# Recognition of RelE by a nanobody

The target is the bacterial addiction module toxin RelE.

Target sequence: MYKLLISDRARKELKKISRLHQEAIITALVEIKSDPLSGKPLKRELTGRISYRVGVYRIIYKINKLDKTIQIMTAGHRSIVYN

Starting nanobody: QVQLQESGGGLVQAGGSLRLSCAASGRDIWLQDAGWYRQAPGKEREFVATISFTGSTNYADSVKGRFTISRDNAKNTVYLQMNSLKPEDTAVYYCAAAVGTLGPTTIDIDENFKYWGQGTQVTVSS

In silico complex, binder last:
């Protein structure tokens, strides 16, 4: 089973999300942990990262198959997470 | 540090109702699965009800139709509505939970009941 690691940026963004939306984000993190390939692979300068949609929010992550880790890179509103 | 605190116990006549609450406190935490267990004097602790993070429920046969477990994820709180209470429901009621955490470098999503409250007494008189 994969271990979820969280970047400093993602941690700060998750703390800003309202309690109402945190429920959906936590559910998505559970799904990502159990099936890391369920997100949409990103392209161009973001190649190697995966995007998981949660309403207007996105979780951007990377998979390290050797270490069995998922690094949560950003988690926030779709308008800012790709920057 | 995670703490679970039960409230809402007390003395009630048979046929009455009580609502128990279990609130999880701690920094950057979420309740995952949670449940209620009870222990009557001289008996082993027994299962009462569980609720998953997504809301799926299970009940002991002895309480089905009378007790309802529910949750408010925004408040990290789980409830047990107890109706049609019987003297046989007299016990100390314990909240149990799995709790996920947002740490400085990891997100831990627990699946096991690691945390338990101190218990709240429910007494149902004849």
């Amino acid at each position: 089973m994969y271990k979820l690691l969280i970047s400093d940026r993602a941690r700060k963004e998750l703390k800003k999300i309202s309690r109402l939306h945190q429920e959906a984000i936590i559910t998505a993190l559970v799904e990502i942990k159990s099936d890391p390939l369920s997100g949409k692979p990103l392209k161009r300068e973001l190649t190697g990262r995966i995007s998981y949609r949660v309403g207007v929010y996105r979780i951007i992550y990377k998979i390290n198959k050797l270490d069995k880790t998922i690094q949560i890179m950003t988690a926030g509103h779709r308008s800012i997470v790709y920057n | 540090q995670v703490q679970l605190q039960e409230s809402g116990g007390g003395l009630v006549q048979a046929g009455g109702s009580l609502r128990l609450s279990c609130a999880a406190s701690g920094r950057d935490i979420w309740l995952q699965d949670a449940g209620w267990y009870r222990q009557a004097p001289g008996k082993e602790r027994e299962f009462v009800a569980t609720i998953s993070f997504t809301g799926s429920t299970n009940y002991a046969d002895s309480v089905k139709g009378r007790f309802t477990i529910s949750r408010d994820n925004a408040k990290n709180t789980v409830y047990l509505q107890m109706n049609s209470l019987k003297p046989e429901d007299t016990a100390v009621y314990y909240c149990a939970a799995a709790v996920g955490t947002l740490g400085p470098t990891t997100i831990d999503i627990d699946e096991n009941f690691k945390y338990w409250g101190q218990g709240t007494q429910v007494t149902v008189s004849s």

All structures and outcomes described here are computed predictions, and none has been checked by experiment.

## The basic patch at RelE Arg11 and Lys15

L102P ranks far lower than the starting nanobody, which serves as the template until a mutant outranks it. Leu102 in CDR3 lies against RelE Arg11, Leu14 and Lys15, whereas the mutant has no reliable binding pose. Proline probably both shrinks this contact and constrains the loop.

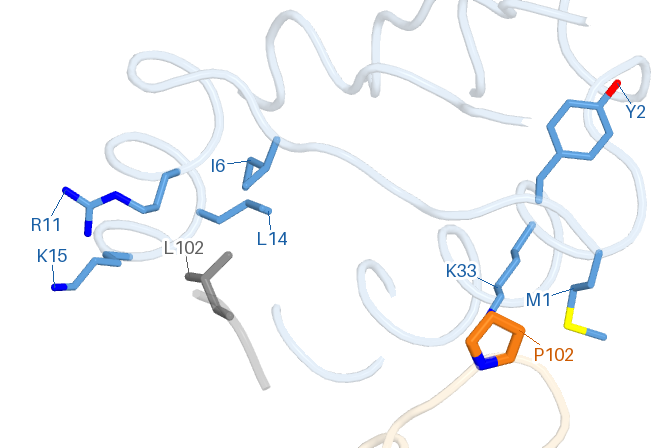
L102P overlaid on the template pose near RelE Arg11, Leu14 and Lys15, with the old side chain gray, the new one orange and target residues blue. Throughout, dashed lines are the polar contacts of just the one model drawn; the discussion ignores those that don't recur across predictions.

D28F+L102F+G103D is also predicted to bind much worse, and cannot be placed with confidence. It removes the CDR1 carboxylate that pairs with RelE Lys15, enlarges residue 102 and replaces a glycine that grazes RelE Ile6 and Arg11. Any of these could be responsible.

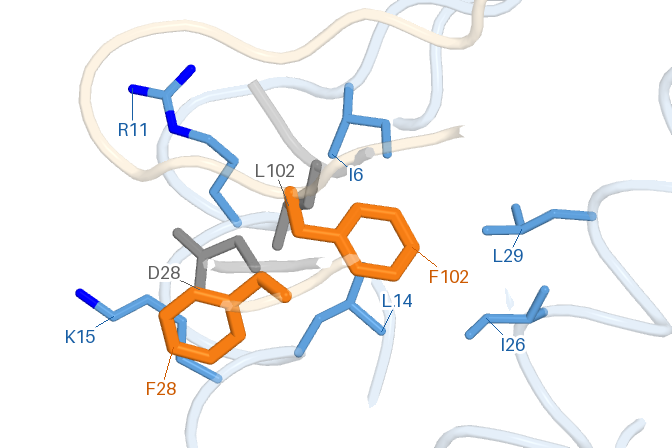
L102F and D28F near RelE Arg11, Leu14 and Lys15.

## The strand edge and the adjoining helix

For T105Y+I107N, the rank falls steeply. In the template, CDR3 residues Thr105 and Ile107 form backbone hydrogen bonds with RelE strand residues Ile6 and Leu4, respectively. Ile107 also nestles against RelE Leu4, Ile6 and Leu29. The mutant finds no convincing pose, plausibly because polar asparagine is ill suited to that hydrophobic cluster.

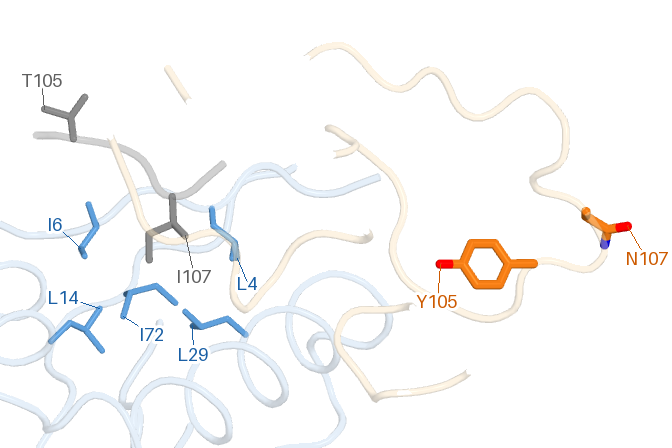
I107N and T105Y overlaid on the template pose near RelE Leu4, Ile6 and Leu29.

F53V+G100V+T105F ranks higher and becomes the template. Phe53 in CDR2 covers RelE Glu23, Ile26 and Thr27, but valine keeps only Ile26, which Val100 in CDR3 now brushes too. Phe105 preserves the backbone bond to RelE Ile6. In CDR1, Asp28 gains a salt bridge to RelE Arg11 and Trp30 reaches RelE Ser18 and Gln22. Meanwhile framework Asn73 releases RelE Glu23, and Leu102 leaves RelE Leu14. Better seating of CDR1 may explain the gain, but no single mutation can be credited.

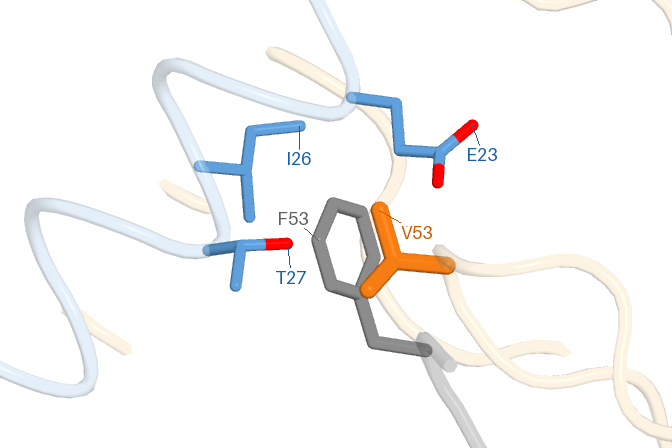
F53V beside RelE Glu23, Ile26 and Thr27.

V53L+I109L is predicted to bind worse than this new template. Leu53 adds contact with RelE Glu23, and Leu109 in CDR3 adds RelE Leu4 while keeping Leu29, Val30 and Lys33. However, Trp30 parts from RelE Ile25 and Leu102 loses a backbone hydrogen bond to RelE Arg11. These losses may outweigh the local gains.

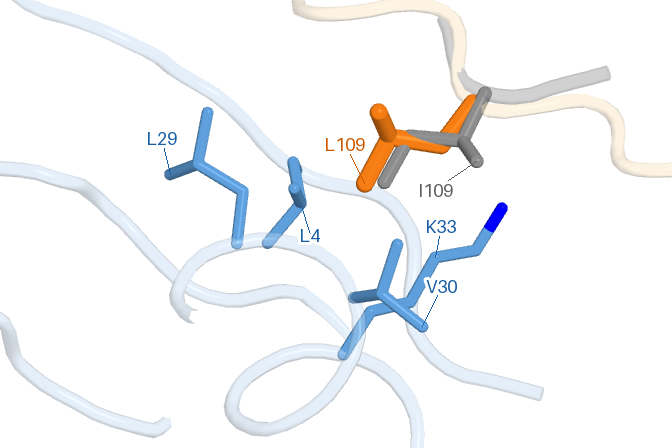
I109L among RelE Leu4, Leu29, Val30 and Lys33.

## CDR1 and the surface around RelE Gln22

W30L ranks far lower. The broad indole of Trp30 spans RelE Ser18, Gln22, Ile25 and Ile26, and with leucine no dependable pose remains. Hydrophobicity alone appears insufficient here.

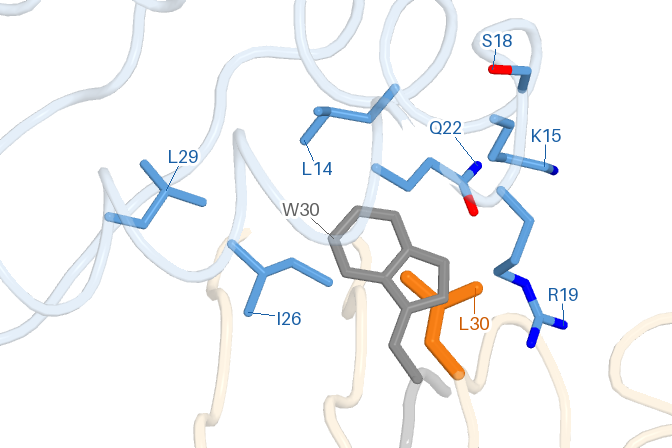
W30L near RelE Ser18, Gln22 and Ile26.

Much worse binding is predicted for W30Q+T54K+L102E, whose placement is uncertain. Besides removing the indole, it puts a charge where Thr54 in CDR2 meets RelE Glu23 and another where Leu102 meets RelE Lys15. Both charges look complementary, yet they do not rescue the combination.

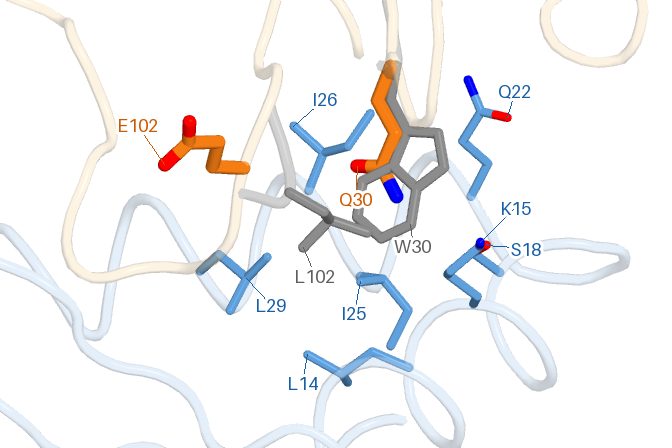
W30Q and L102E overlaid on the template pose near RelE Lys15, Gln22 and Ile26.

W30Y+T54L+G103L likewise ranks far lower, with no well-defined complex. Position 30 stays aromatic but shrinks, and position 54 loses its hydroxyl beside RelE Glu23. Leucine also replaces Gly103, whose backbone bonds to RelE Arg11, and might disturb that loop geometry.

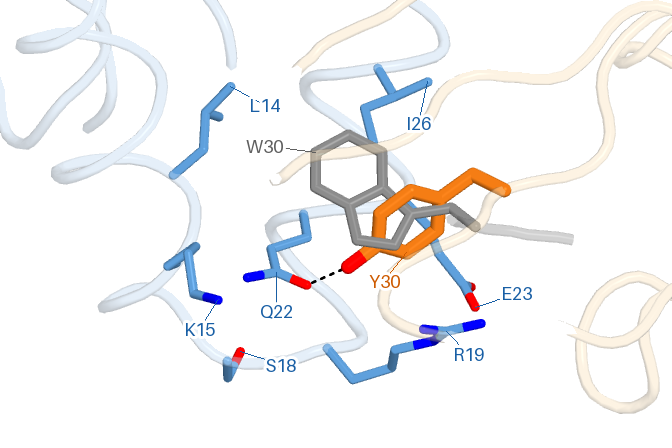
W30Y near RelE Arg19, Gln22 and Ile26.

W30T is predicted to bind much worse. The nanobody adopts a different pose, in which Thr30 touches RelE Lys3 and Leu4 and hydrogen bonds to the backbone of the latter. The move suggests that the indole helps hold CDR1 against the helix.

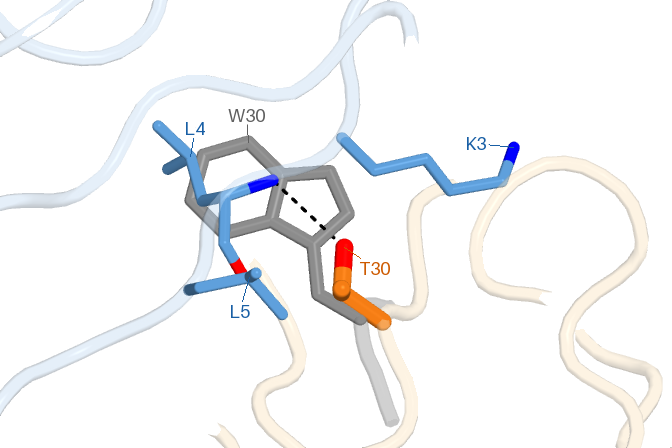
W30T near RelE Lys3, Leu4 and Leu5, with the template overlaid on the new pose.

## The hydrophobic cluster and the interface rim

With I107Y, the rank drops sharply. Isoleucine fits against RelE Leu4, Ile6 and Leu29, while tyrosine yields no trustworthy pose. A long ring with a polar tip probably cannot occupy this space and preserve the strand pairing.

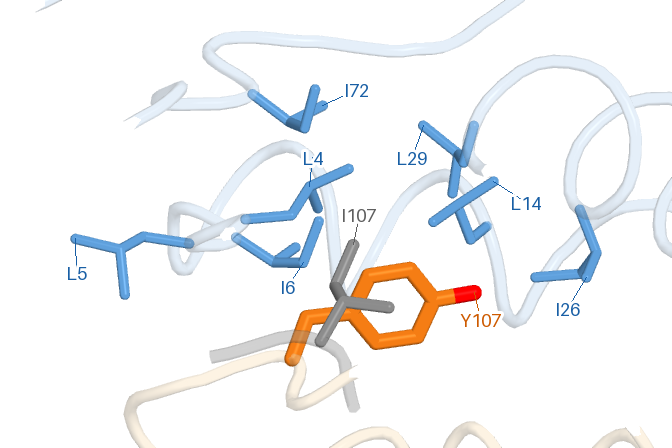
I107Y among RelE Leu4, Ile6 and Leu29.

L31H ranks lower. Leu31 in CDR1 only skims RelE Gln22 and Ile26, and histidine makes no lasting contact. Its neighbours shift: Ile29 and Trp30 engage RelE Arg19, while Trp30 leaves RelE Ser18 and Ile25. Val53 also loses RelE Ile26, and Leu102 gains RelE Ile6. This exchange does not clearly explain the decline.

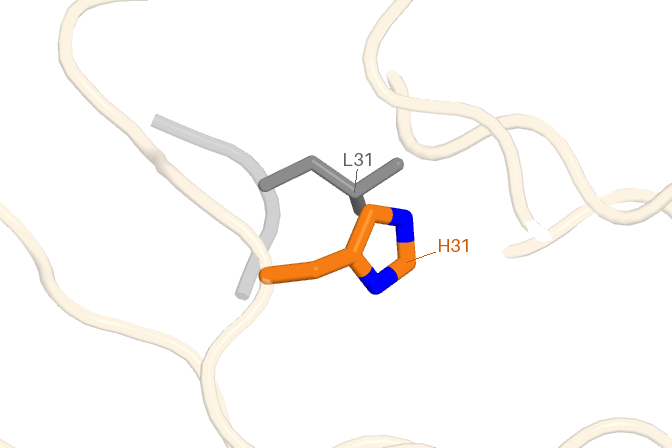
L31H, with no RelE residue near enough to be drawn.

W30N+Q32M+L102D is predicted to bind far worse and has no settled pose. Gln32 in CDR1 makes only glancing contact with RelE Ile26 and Val30. The likelier cause is therefore the substitution of short polar side chains for Trp30 and Leu102, though the effects cannot be separated.

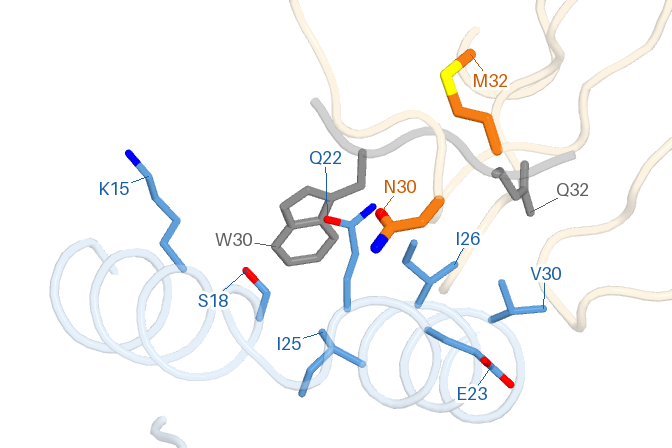
W30N and Q32M overlaid on the template pose near RelE Gln22, Ile26 and Val30.

T54R is predicted to bind better and is carried into the template. Thr54 rests on RelE Glu23, whereas Arg54 has no steady partner. Ile29 gains a backbone hydrogen bond to RelE Arg19, Trp30 trades RelE Ser18 and Ile25 for Arg19 and Glu23, and Val53 leaves RelE Ile26. Much the same shift accompanies L31H, so it cannot by itself explain the gain. Attraction to the helix's glutamates is one possibility.

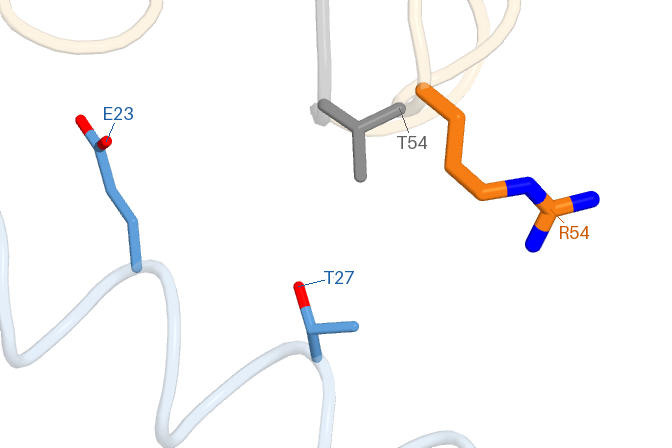
T54R beside RelE Glu23 and Thr27.

E111D leaves the rank essentially unchanged and is not kept. Either acid at this CDR3 position only grazes RelE Lys33, so side-chain length seems to matter little.

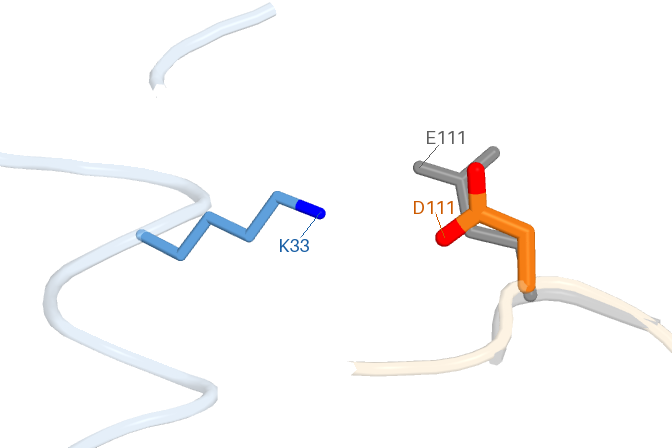
E111D beside RelE Lys33.

I107F+I109Q ranks far lower. Phe107 extends its contacts to RelE Ile26 and Val30 but forfeits the backbone bond to RelE Leu4. Gln109 keeps RelE Val30 but not Lys33, and Leu102 comes away from RelE Arg11 and Lys15. As with tyrosine, a ring at 107 may push CDR3 out of place.

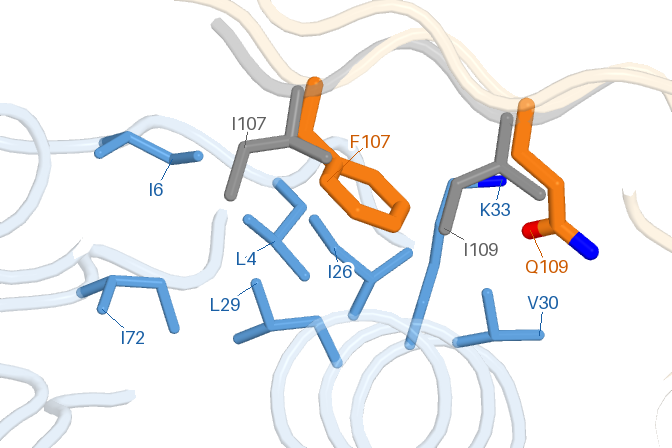
I107F and I109Q near RelE Leu4, Ile6, Val30 and Lys33.

## The helical face from RelE Arg11 to Val30

W30Y+G103L is predicted to bind worse. Tyr30 retains the indole's partners, RelE Arg19, Gln22, Glu23 and Ile26, and even adds a hydrogen bond to Gln22. Leu103, however, lacks glycine's backbone bond to RelE Arg11, and Leu102 loses RelE Ile6. The contacts point toward CDR3, although the smaller ring may contribute.

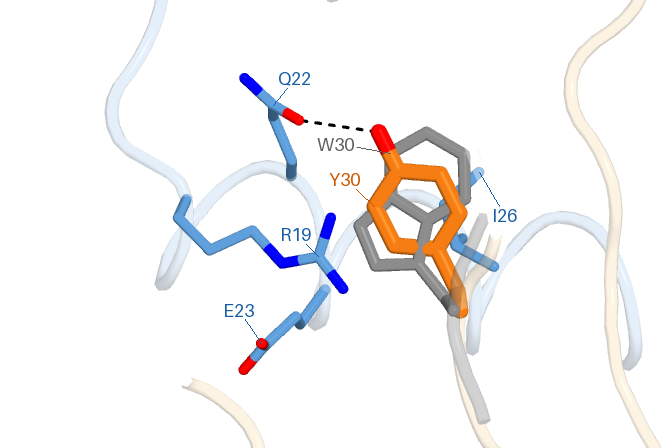
W30Y against RelE Arg19, Gln22, Glu23 and Ile26.

Q32K+V53I ranks higher, and both mutations enter the template. Lys32 rests on RelE Val30, which glutamine merely brushes, and Ile53 reaches RelE Thr27, where valine has no stable contact. RelE Glu23 now meets the nanobody's Asn73 instead of Trp30. The two longer side chains plausibly close gaps along the helix.

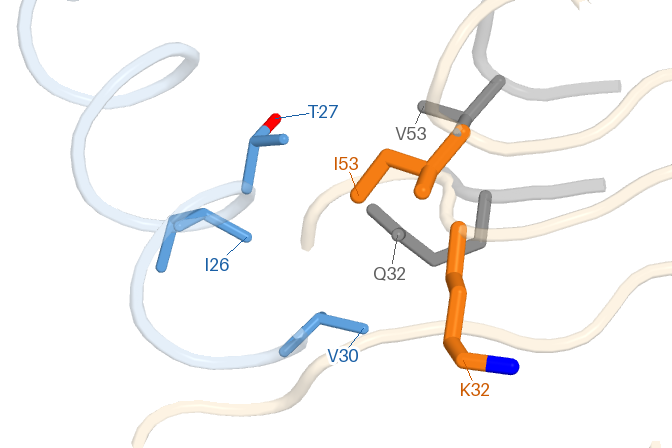
Q32K and V53I beside RelE Ile26, Thr27 and Val30.

Worse binding is predicted for D28N+W30Y+I53L. Neutral Asn28 hydrogen bonds to RelE Lys15 but cannot form aspartate's salt bridges to Arg11 and Lys15. Tyr30 and Ile29 lose RelE Arg19, and framework Asn73 and Ala74 lose RelE Glu23. New contacts from Leu53 to RelE Ile26 and from Asn73 to RelE Gln22 apparently fail to compensate.

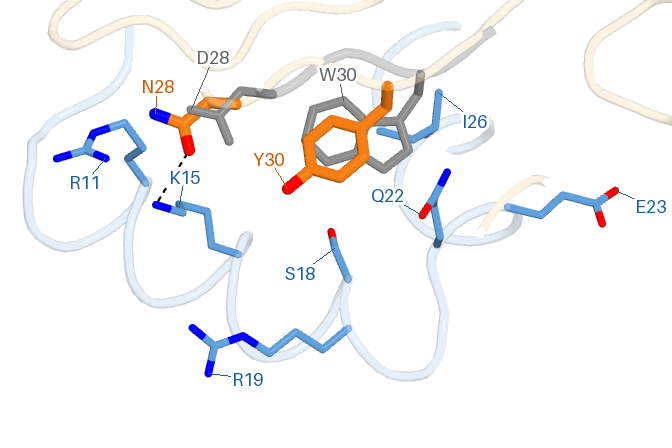
W30Y and D28N near RelE Arg11, Lys15, Arg19 and Gln22.

L102W ranks far lower. Tryptophan keeps leucine's partners, RelE Ile6, Arg11, Leu14 and Lys15, and adds RelE Leu29 and a backbone bond to Arg11. Yet Ile29 and Trp30 lose RelE Arg19, Trp30 picks up RelE Ser18, and Ile53 slides from RelE Thr27 to Glu23 and Ile26. The extra bulk seems to displace the other loops.

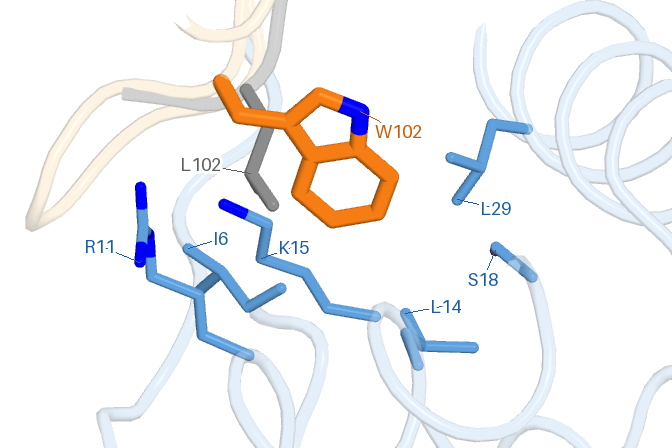
L102W among RelE Ile6, Arg11, Leu14, Lys15 and Leu29.

## The interface as a whole

The best-ranked design carries Q32K+F53I+T54R+G100V+T105F and is predicted to bind far better than the starting nanobody. In its confidently modelled interface, Arg54 lies on RelE Thr27 and forms a salt bridge with RelE Glu31.

Final nanobody: QVQLQESGGGLVQAGGSLRLSCAASGRDIWLKDAGWYRQAPGKEREFVATISIRGSTNYADSVKGRFTISRDNAKNTVYLQMNSLKPEDTAVYYCAAAVVTLGPFTIDIDENFKYWGQGTQVTVSS

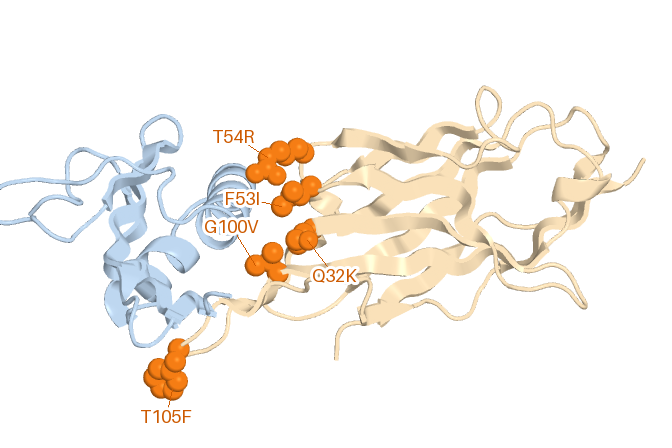
The final complex, with RelE pale blue, the nanobody pale orange and side chains that differ from the start as orange spheres.

The predictions favor a CDR3 that pairs with the RelE strand through the backbones of residues 105 and 107. Around this pairing they favor medium-sized aliphatic side chains: Ile107 in the hydrophobic cluster, Leu102 beside RelE Leu14 and Ile109 on RelE Val30. Glycine is best retained at 103.

In CDR1, they favor tryptophan at 30 against RelE Gln22 and Ile26, and an acid at 28 facing RelE Arg11 and Lys15. Along the helix, the preferred nanobody residues are Lys32 together with Ile53, and Arg54, while either acid serves at 111.

They disfavor small or non-aromatic residues at 30, rings at 107, and proline or tryptophan at 102. Acids at 102 and asparagine at 107 also fare poorly, though they appear only in combinations. Extra local contact is best avoided when it costs backbone hydrogen bonds or salt bridges elsewhere in the interface.